Reviewing a nanobody designed against a DUF2087 protein

The target is a DUF2087 domain-containing protein from Oscillospiraceae.

Target sequence: MTAPELSAQEKERILRGAVSSLSPLRLKVLPSKTAKKLVVLEAVAELFYPGETYTQAEVNARLEEIYPDPVTLRRDLVDFHFLCRTSDGARYWRPEPMQK

Starting nanobody, numbered sequentially along the chain: QVQLQESGGGLVQAGGSLRLSCAASGGTSSVLAYGWFRQAPGKEREFVAASIVVLSRAYYADSVRGRFTISRDNAKNTVYLEMNSLKPEDTAVYYCAALEEGVPRLDGVGSYAFWGQGTQVTVSS

The two are predicted to dock like this:
Amino acid sequence: MTAPELSAQEKERILRGAVSSLSPLRLKVLPSKTAKKLVVLEAVAELFYPGETYTQAEVNARLEEIYPDPVTLRRDLVDFHFLCRTSDGARYWRPEPMQK
Amino acid sequence: QVQLQESGGGLVQAGGSLRLSCAASGGTSSVLAYGWFRQAPGKEREFVAASIVVLSRAYYADSVRGRFTISRDNAKNTVYLEMNSLKPEDTAVYYCAALEEGVPRLDGVGSYAFWGQGTQVTVSS
Repeated sequence: MTAPELSAQEKERILRGAVSSLSPLRLKVLPSKTAKKLVVLEAVAELFYPGETYTQAEVNARLEEIYPDPVTLRRDLVDFHFLCRTSDGARYWRPEPMQK
Repeated sequence: QVQLQESGGGLVQAGGSLRLSCAASGGTSSVLAYGWFRQAPGKEREFVAASIVVLSRAYYADSVRGRFTISRDNAKNTVYLEMNSLKPEDTAVYYCAALEEGVPRLDGVGSYAFWGQGTQVTVSS
């Protein structure tokens, strides 16, 4: 029994089901199933650039363009390590991608 | 219930390499991520690396970035930690852990419901 790794086509299917638009990215739903949510969060994280830092307000403003509940998105992005933050929440950044 | 068993620990000189294995069995289809943690004597268990199963993404603690690599072999249901350029401060018991649905932090000990027994890694100078 192998752990489920999603193919590029499976990820695309999940995204198409969750978005109203891919370019610009707009979510119609944030999936409740964690595996599907992770795919969406991966796509959302691409709106933040490696090597930049953001305040909480700047993160929320970018996420508000994508989904009406930016706080839920921001929390999930941090919880699953798509974004990092200082302990006081003053700064956010996207960790650099690691090779597999 | 997923069960995890680590192997591959041992004694190695500084600058050396080791590969740890974590054999996963049981309900592995429910695992969303595998993590490696370590605990040195007198210290708390700390995050080392994690692999999100459904994504091709790995995350590393800053102290091991560039030296350690987490990987998986789906055919063997095994998670690996390749450790290169080992330092005496890497000496610890290394634990494999599995994370399932609904857990908040990838690098948090409390996020992982299933743990192996640990394997000792000792790096001599």

All structures and binding outcomes here are computed, not measured.

The first step combines L55K, G102H and R105K. The binder's Leu55, in CDR2, packs against the target's Leu38, Val39, Glu42 and Phe82, while Gly102 and Arg105, in CDR3, graze its Thr34 and Asp79. The prediction is that these mutations weaken binding. No reliable pose emerges, perhaps because lysine brings a charge into a largely hydrophobic patch.

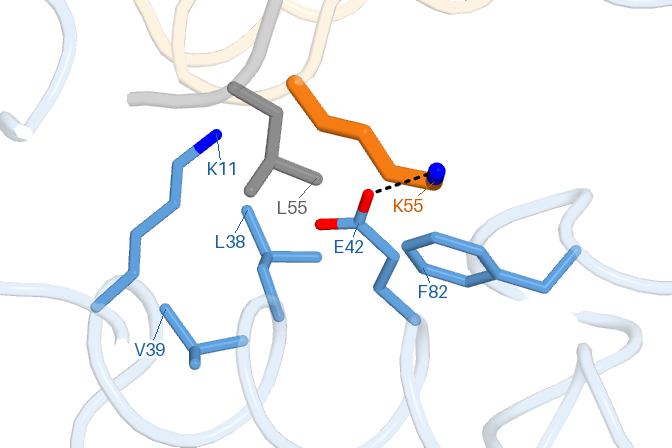
L55K near the target's Leu38, Val39, Glu42 and Phe82, with the old side chain gray, the new one orange and target residues blue. Each close-up shows one of several predicted models, with close polar atoms joined by dashes; the text counts only contacts that most of the models share.

Step two tries S29V, Y59K and P104L, at residues resting on the target's Met1, His81 and Asp79, respectively. By the model's reckoning, this variant binds more weakly than the starting design. Its placement is uncertain, and any of the three could be responsible.

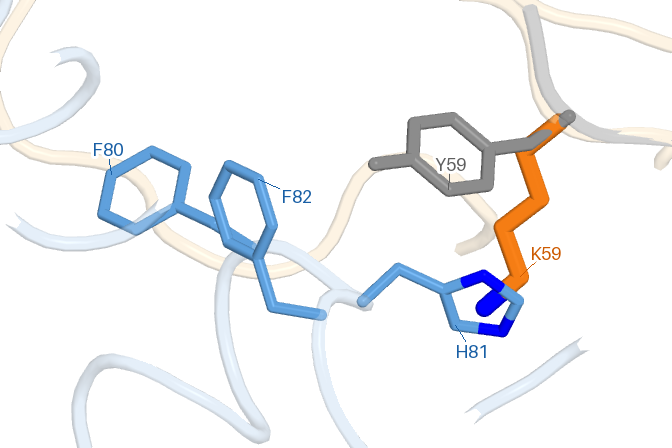
Y59K, laid onto the earlier design's pose, beside the target's Phe80, His81 and Phe82.

Next come V54L, R57Y and L99E. Val54 makes a backbone hydrogen bond with the target's Leu6 and packs against Leu6 and Ala35. Arg57 lies on the target's Phe82 and forms a salt bridge with Glu42, while Leu99 has no lasting contact. As modelled, the mutations render the binder less sticky, with no dependable pose. Tyrosine cannot keep the salt bridge, though that need not be the cause.

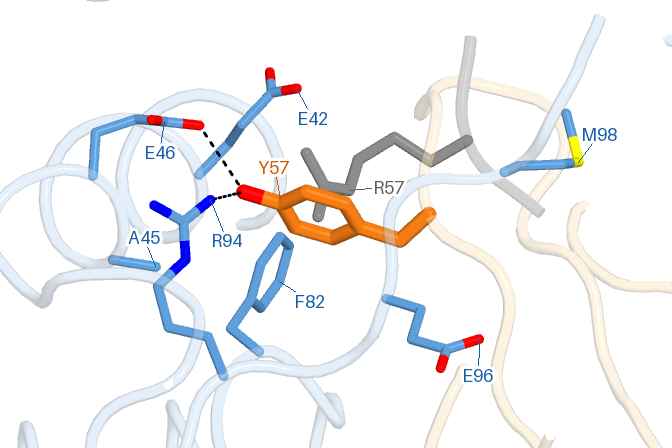
R57Y near the target's Glu42 and Phe82.

Step four pairs L55K, at the target's Leu38 and Phe82 patch, with P104L, beside its Asp79. The pair is expected to weaken binding, and the complex is again unresolved. Both mutations have now appeared in two weaker variants, but neither alone.

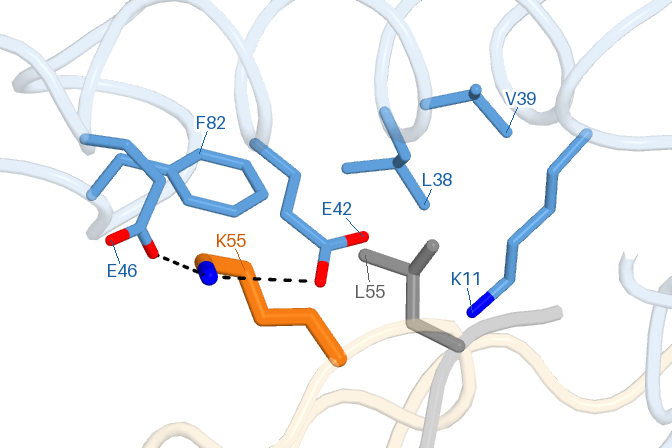
L55K among the target's Leu38, Val39, Glu42 and Phe82.

Step five makes S56R, Y59H and E101T. Ser56 hydrogen-bonds to the target's Glu5, Tyr59 rests on its His81, and Glu101 packs against and hydrogen-bonds to its Thr34. The model rates this a weaker binder and cannot place it reliably. Threonine may be too short to stand in for Glu101.

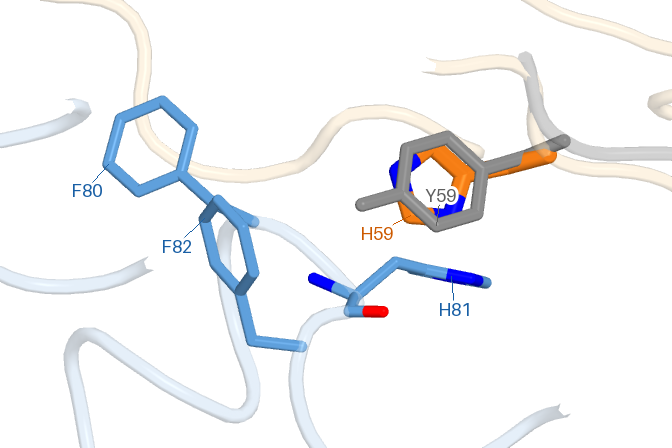
Y59H beside the target's Phe80, His81 and Phe82.

Step six tests Y59L and V103L, where the old residues lie on the target's His81 and brush its Phe80, respectively. In the prediction, the binder is about as sticky as before, and the starting design stays. Leu59 still packs on the target's His81, suggesting that this contact needs no aromatic partner. Leu103 makes no steady contact, and Arg57 loses its salt bridge to the target's Glu42.

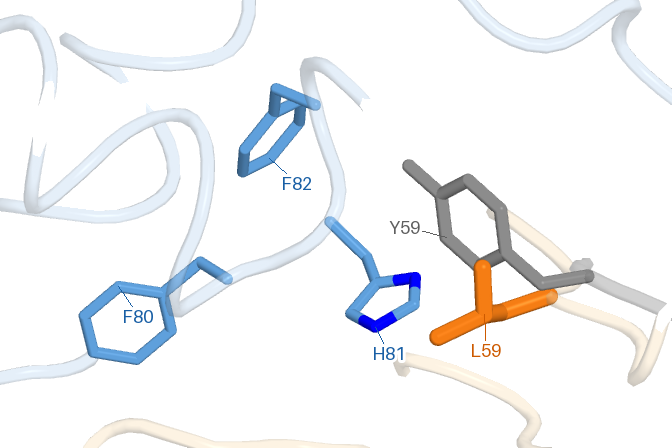
Y59L with the target's Phe80, His81 and Phe82.

G26V, S29R and S56Y follow. Gly26 has no regular partner, Ser29 touches the target's Met1, and Ser56 bonds to its Glu5. The calculation suggests that binding weakens, and it yields no trustworthy pose. All three substitutions add bulk, which CDR1 or CDR2 may struggle to accommodate.

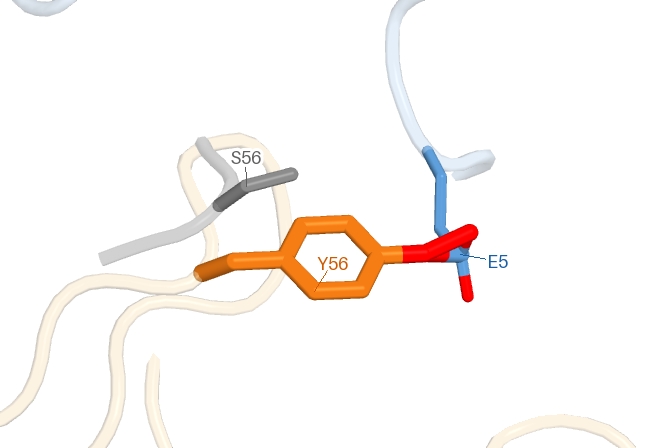
S56Y next to the target's Glu5.

Step eight combines V53R, S56R and D107S. Val53 packs on the target's Ala3, Ser56 bonds to its Glu5, and Asp107 skims its His81. By the model's estimate, this is a weaker binder, with no settled placement. Arginine might seem a natural partner for the target's Glu5, but two long, charged side chains could crowd this loop.

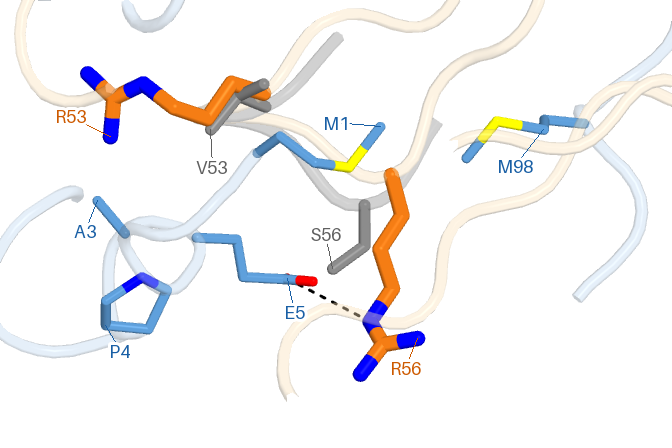
V53R and S56R near the target's Ala3, Pro4 and Glu5.

Step nine makes V54F, A58G and R105G. Val54 sits against the target's Leu6 and Ala35, while Ala58 and Arg105 only graze its Met98 and Asp79. The mutations leave the binder less sticky in the prediction, and its pose uncertain. Phenylalanine may be oversized here, and the glycines may loosen their loops.

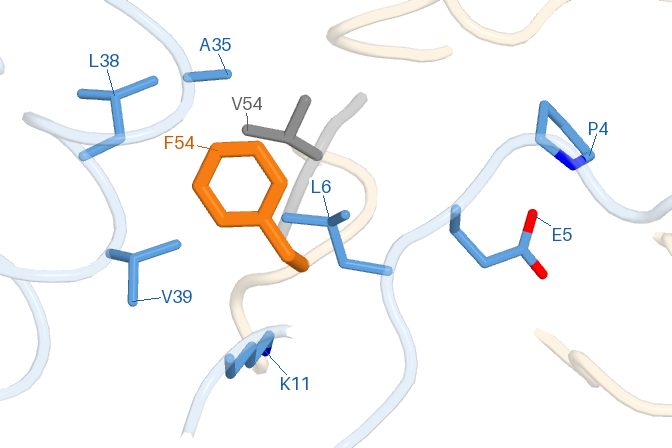
V54F among the target's Leu6, Ala35 and Leu38.

Step ten applies only V54F and A58G, at the same positions by the target's Leu6 and Met98. This too is predicted to weaken binding, without a credible pose. The loss therefore does not require R105G, although the two CDR2 mutations remain unseparated.

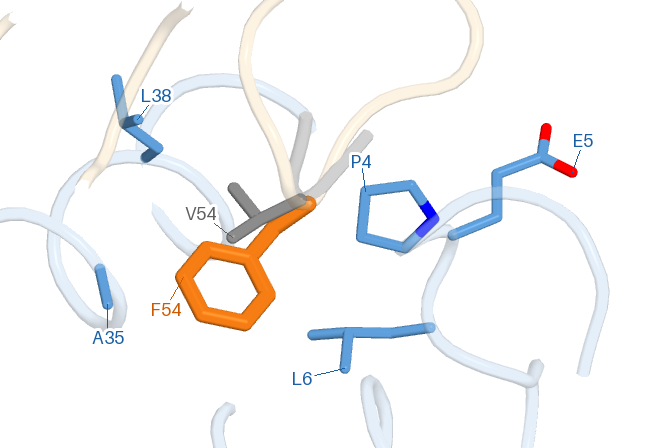
V54F near the target's Pro4, Leu6 and Ala35.

Next are S29F and E101G, replacing the serine on the target's Met1 and the glutamate bonded to its Thr34. The model judges the variant weaker and finds no convincing placement. Glycine gives up side-chain packing and adds flexibility, a plausible but unproven cause.

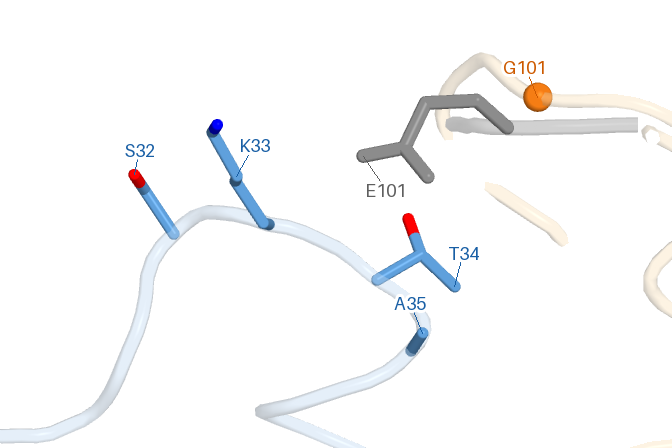
E101G beside the target's Lys33, Thr34 and Ala35.

Step twelve makes V54I and S56N, where valine meets the target's Leu6 and Ala35 and serine bonds to its Glu5. The computed result is a stickier binder, which becomes the best design so far. Ile54 keeps valine's contacts and also reaches the target's Leu38, while Asn56 packs on Glu5 without the hydrogen bond. The binder's Leu32 and Ile52 gain packing on the target's Ala35 and Leu38, respectively. Isoleucine probably fills the space better while retaining valine's branch near the backbone, though Asn56 may contribute.

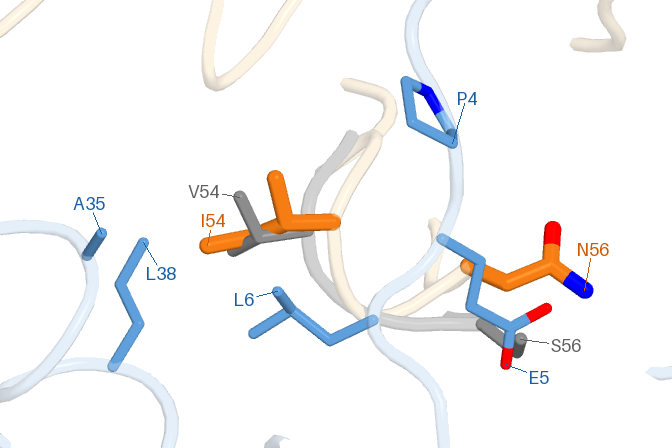
V54I and S56N with the target's Glu5, Leu6, Ala35 and Leu38.

On that background, step thirteen tries T28S, I54S and A58S. Thr28 touches the target's Met1, Ile54 packs against its Leu6, Ala35 and Leu38, and Ala58 brushes its Met98. Binding is expected to weaken sharply, and no reliable pose remains. The likeliest reason is that small, polar serine cannot replace isoleucine's hydrophobic packing.

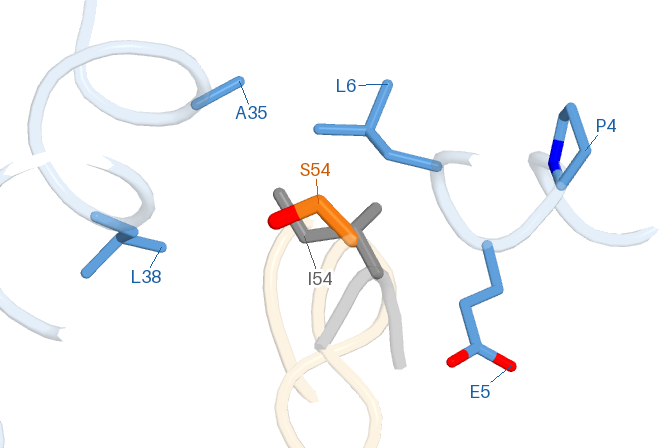
I54S near the target's Leu6, Ala35 and Leu38.

Step fourteen combines Y59L, E101D and G102K. Tyr59 rests on the target's His81. Glu101 now packs on the target's Lys33 and Thr34, and both it and the Gly102 backbone hydrogen-bond to Thr34. By the model's reckoning, this binds more strongly than the best design so far, and it is carried forward. All three new residues preserve those contacts. Arg57 trades the target's Glu42 for a hydrogen bond to the His81 backbone, and Leu106 stops packing on that histidine. These shifts do not clearly explain the gain.

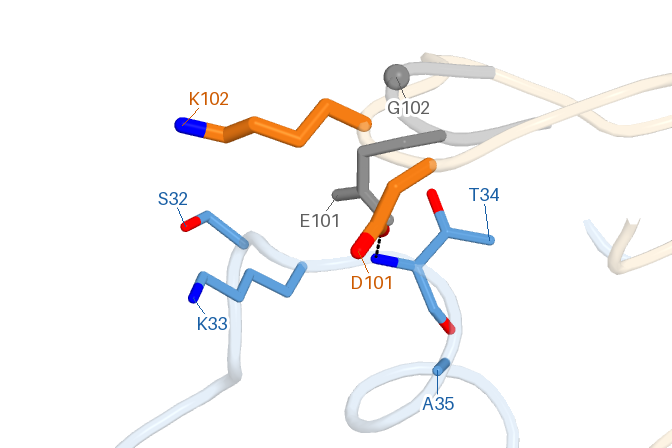
E101D and G102K beside the target's Ser32, Lys33 and Thr34.

Step fifteen makes L59Y, a reversion beside the target's His81, and G110S, which alters a residue without steady contact. The prediction is less stickiness, so both are dropped. Tyr59 packs on the target's His81, and Ser110 finds no partner. Arg57 swaps its new hydrogen bond for the old salt bridge, and Leu106 regains the target's His81. Position 59 thus seems to steer Arg57, and the salt bridge is no guarantee of better predicted binding.

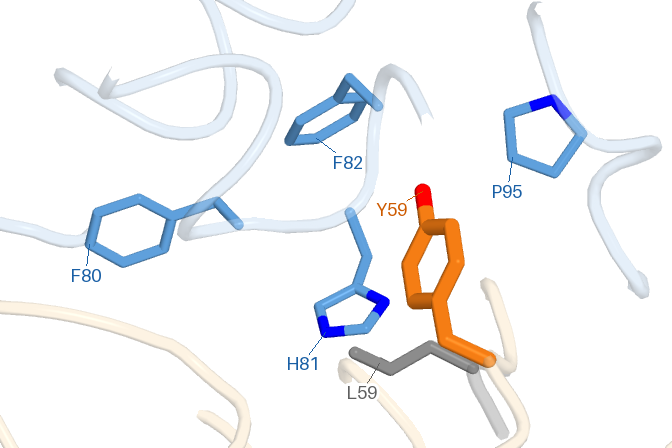
L59Y with the target's Phe80, His81 and Phe82.

Step sixteen tests V53S, I54R and L106W. Val53 now only skims the target's N-terminus, Ile54 sits among its Leu6, Ala35 and Leu38, and Leu106 packs on its Phe80 with a backbone hydrogen bond to Asp79. The calculation points to much weaker binding, with no dependable pose. Burying arginine among hydrophobic residues is probably costly, and tryptophan may add crowding.

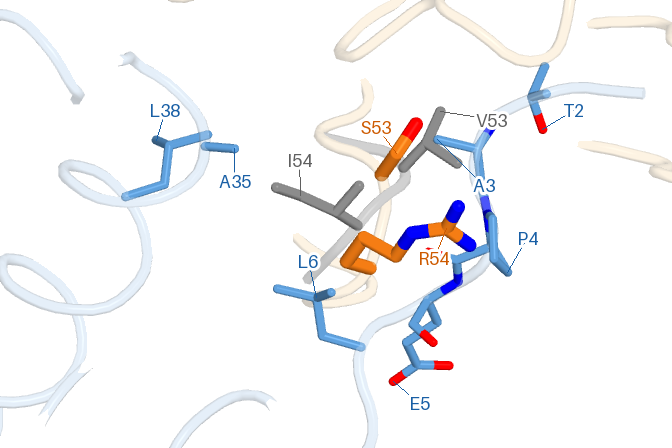
I54R and V53S, laid onto the earlier design's pose, near the target's Ala3, Leu6, Ala35 and Leu38.

I54P, L55I and L106I come next. Ile54 and Leu106 have the contacts just described, and Leu55 lies on the target's Leu38, Glu42 and Phe82. The model rates the variant below the best design so far. Pro54 and Ile106 keep their predecessors' contacts, Ile106 adds the target's His81, and Ile55 exchanges Glu42 for Lys11 and Val39. However, Leu32 loses the target's Ala35, and Asp101 loses Lys33 and its bond to the Thr34 backbone. Altered loop shapes may be disturbing this neighboring patch.

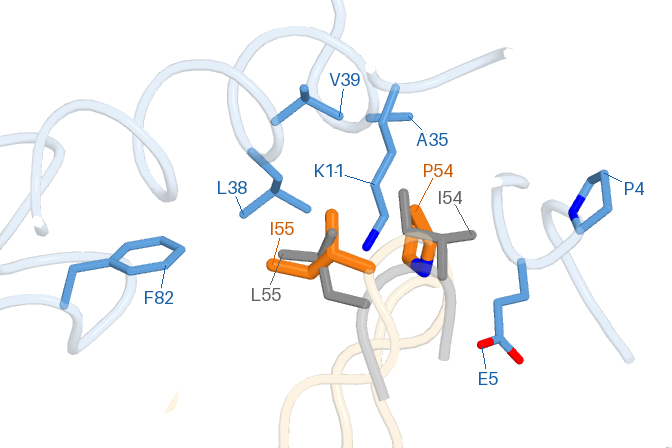
I54P and L55I near the target's Lys11, Ala35, Leu38, Val39 and Phe82.

Step eighteen makes V31Y, A58F and L59V. Val31 grazes the target's Thr2 and Ala3, Ala58 brushes its Met98 and Gln99, and Leu59 packs on its His81. As modelled, the mutations render the binder far stickier, and all are kept. Tyr31 forms a backbone hydrogen bond with the target's Ala3, which Ser30 now packs against. Val59 keeps the target's His81, joined by framework Phe47. Phe58 has no steady contact, and Asp101 loses its packing on the target's Lys33 and Thr34. A better-seated CDR1 and room for Phe47 could explain the gain, but no mutation is isolated.

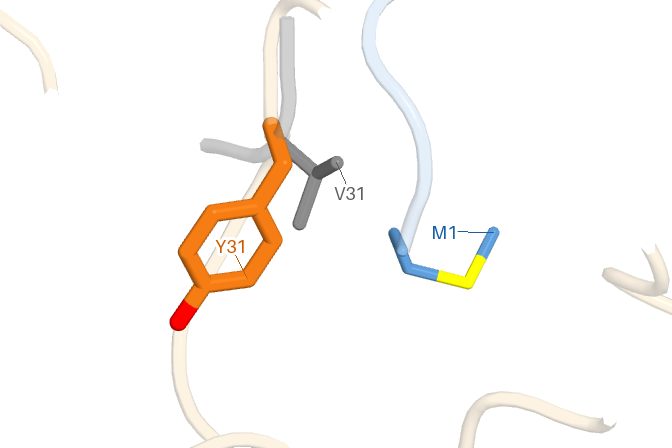
V31Y with the target's Met1.

This is the best design overall, with a confidently modelled interface and far stronger predicted binding than the start. It carries V31Y, V54I, S56N, A58F, Y59V, E101D and G102K.

Final sequence: QVQLQESGGGLVQAGGSLRLSCAASGGTSSYLAYGWFRQAPGKEREFVAASIVILNRFVYADSVRGRFTISRDNAKNTVYLEMNSLKPEDTAVYYCAALEDKVPRLDGVGSYAFWGQGTQVTVSS

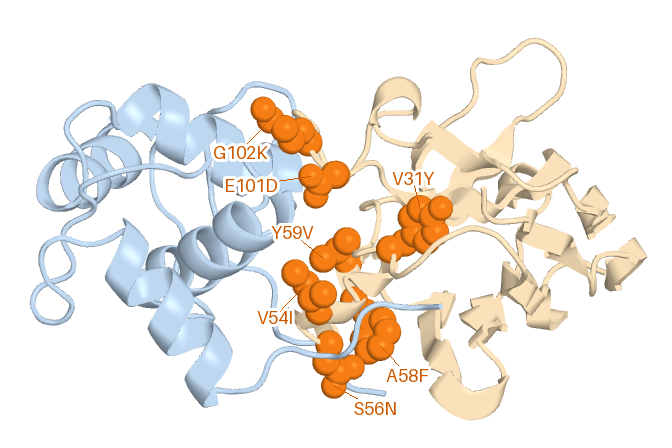
The final complex, with the target pale blue, the binder pale orange and side chains that differ from the start as orange spheres.

The predictions favor a hydrophobic CDR2 core, with Ile54 against the target's Leu6, Ala35 and Leu38, and Leu55 against its Leu38 and Phe82. Beside these, they favor a compact polar residue at 56, near the target's Glu5, and valine or leucine at 59, on its His81. Arg57 can bond to the target's His81 backbone and does not appear to need Glu42.

Backbone hydrogen bonds secure the surroundings, linking Tyr31 to the target's Ala3, Ile54 to its Leu6, Asp101 and Val103 to its Thr34, and Leu106 to its Asp79. In CDR3, the favored design also places hydrophobic Val103 and Leu106 on the target's Phe80, positively charged Arg105 on its Asp79, and Asp107 within hydrogen-bonding reach of its His81.

The predictions disfavor variants with charged residues at 54 or 55, serine, proline, leucine or phenylalanine at 54, bulky residues at 56, or glycine or threonine at 101. Each was tested alongside other mutations, so these are cautions about combinations more than verdicts on single residues.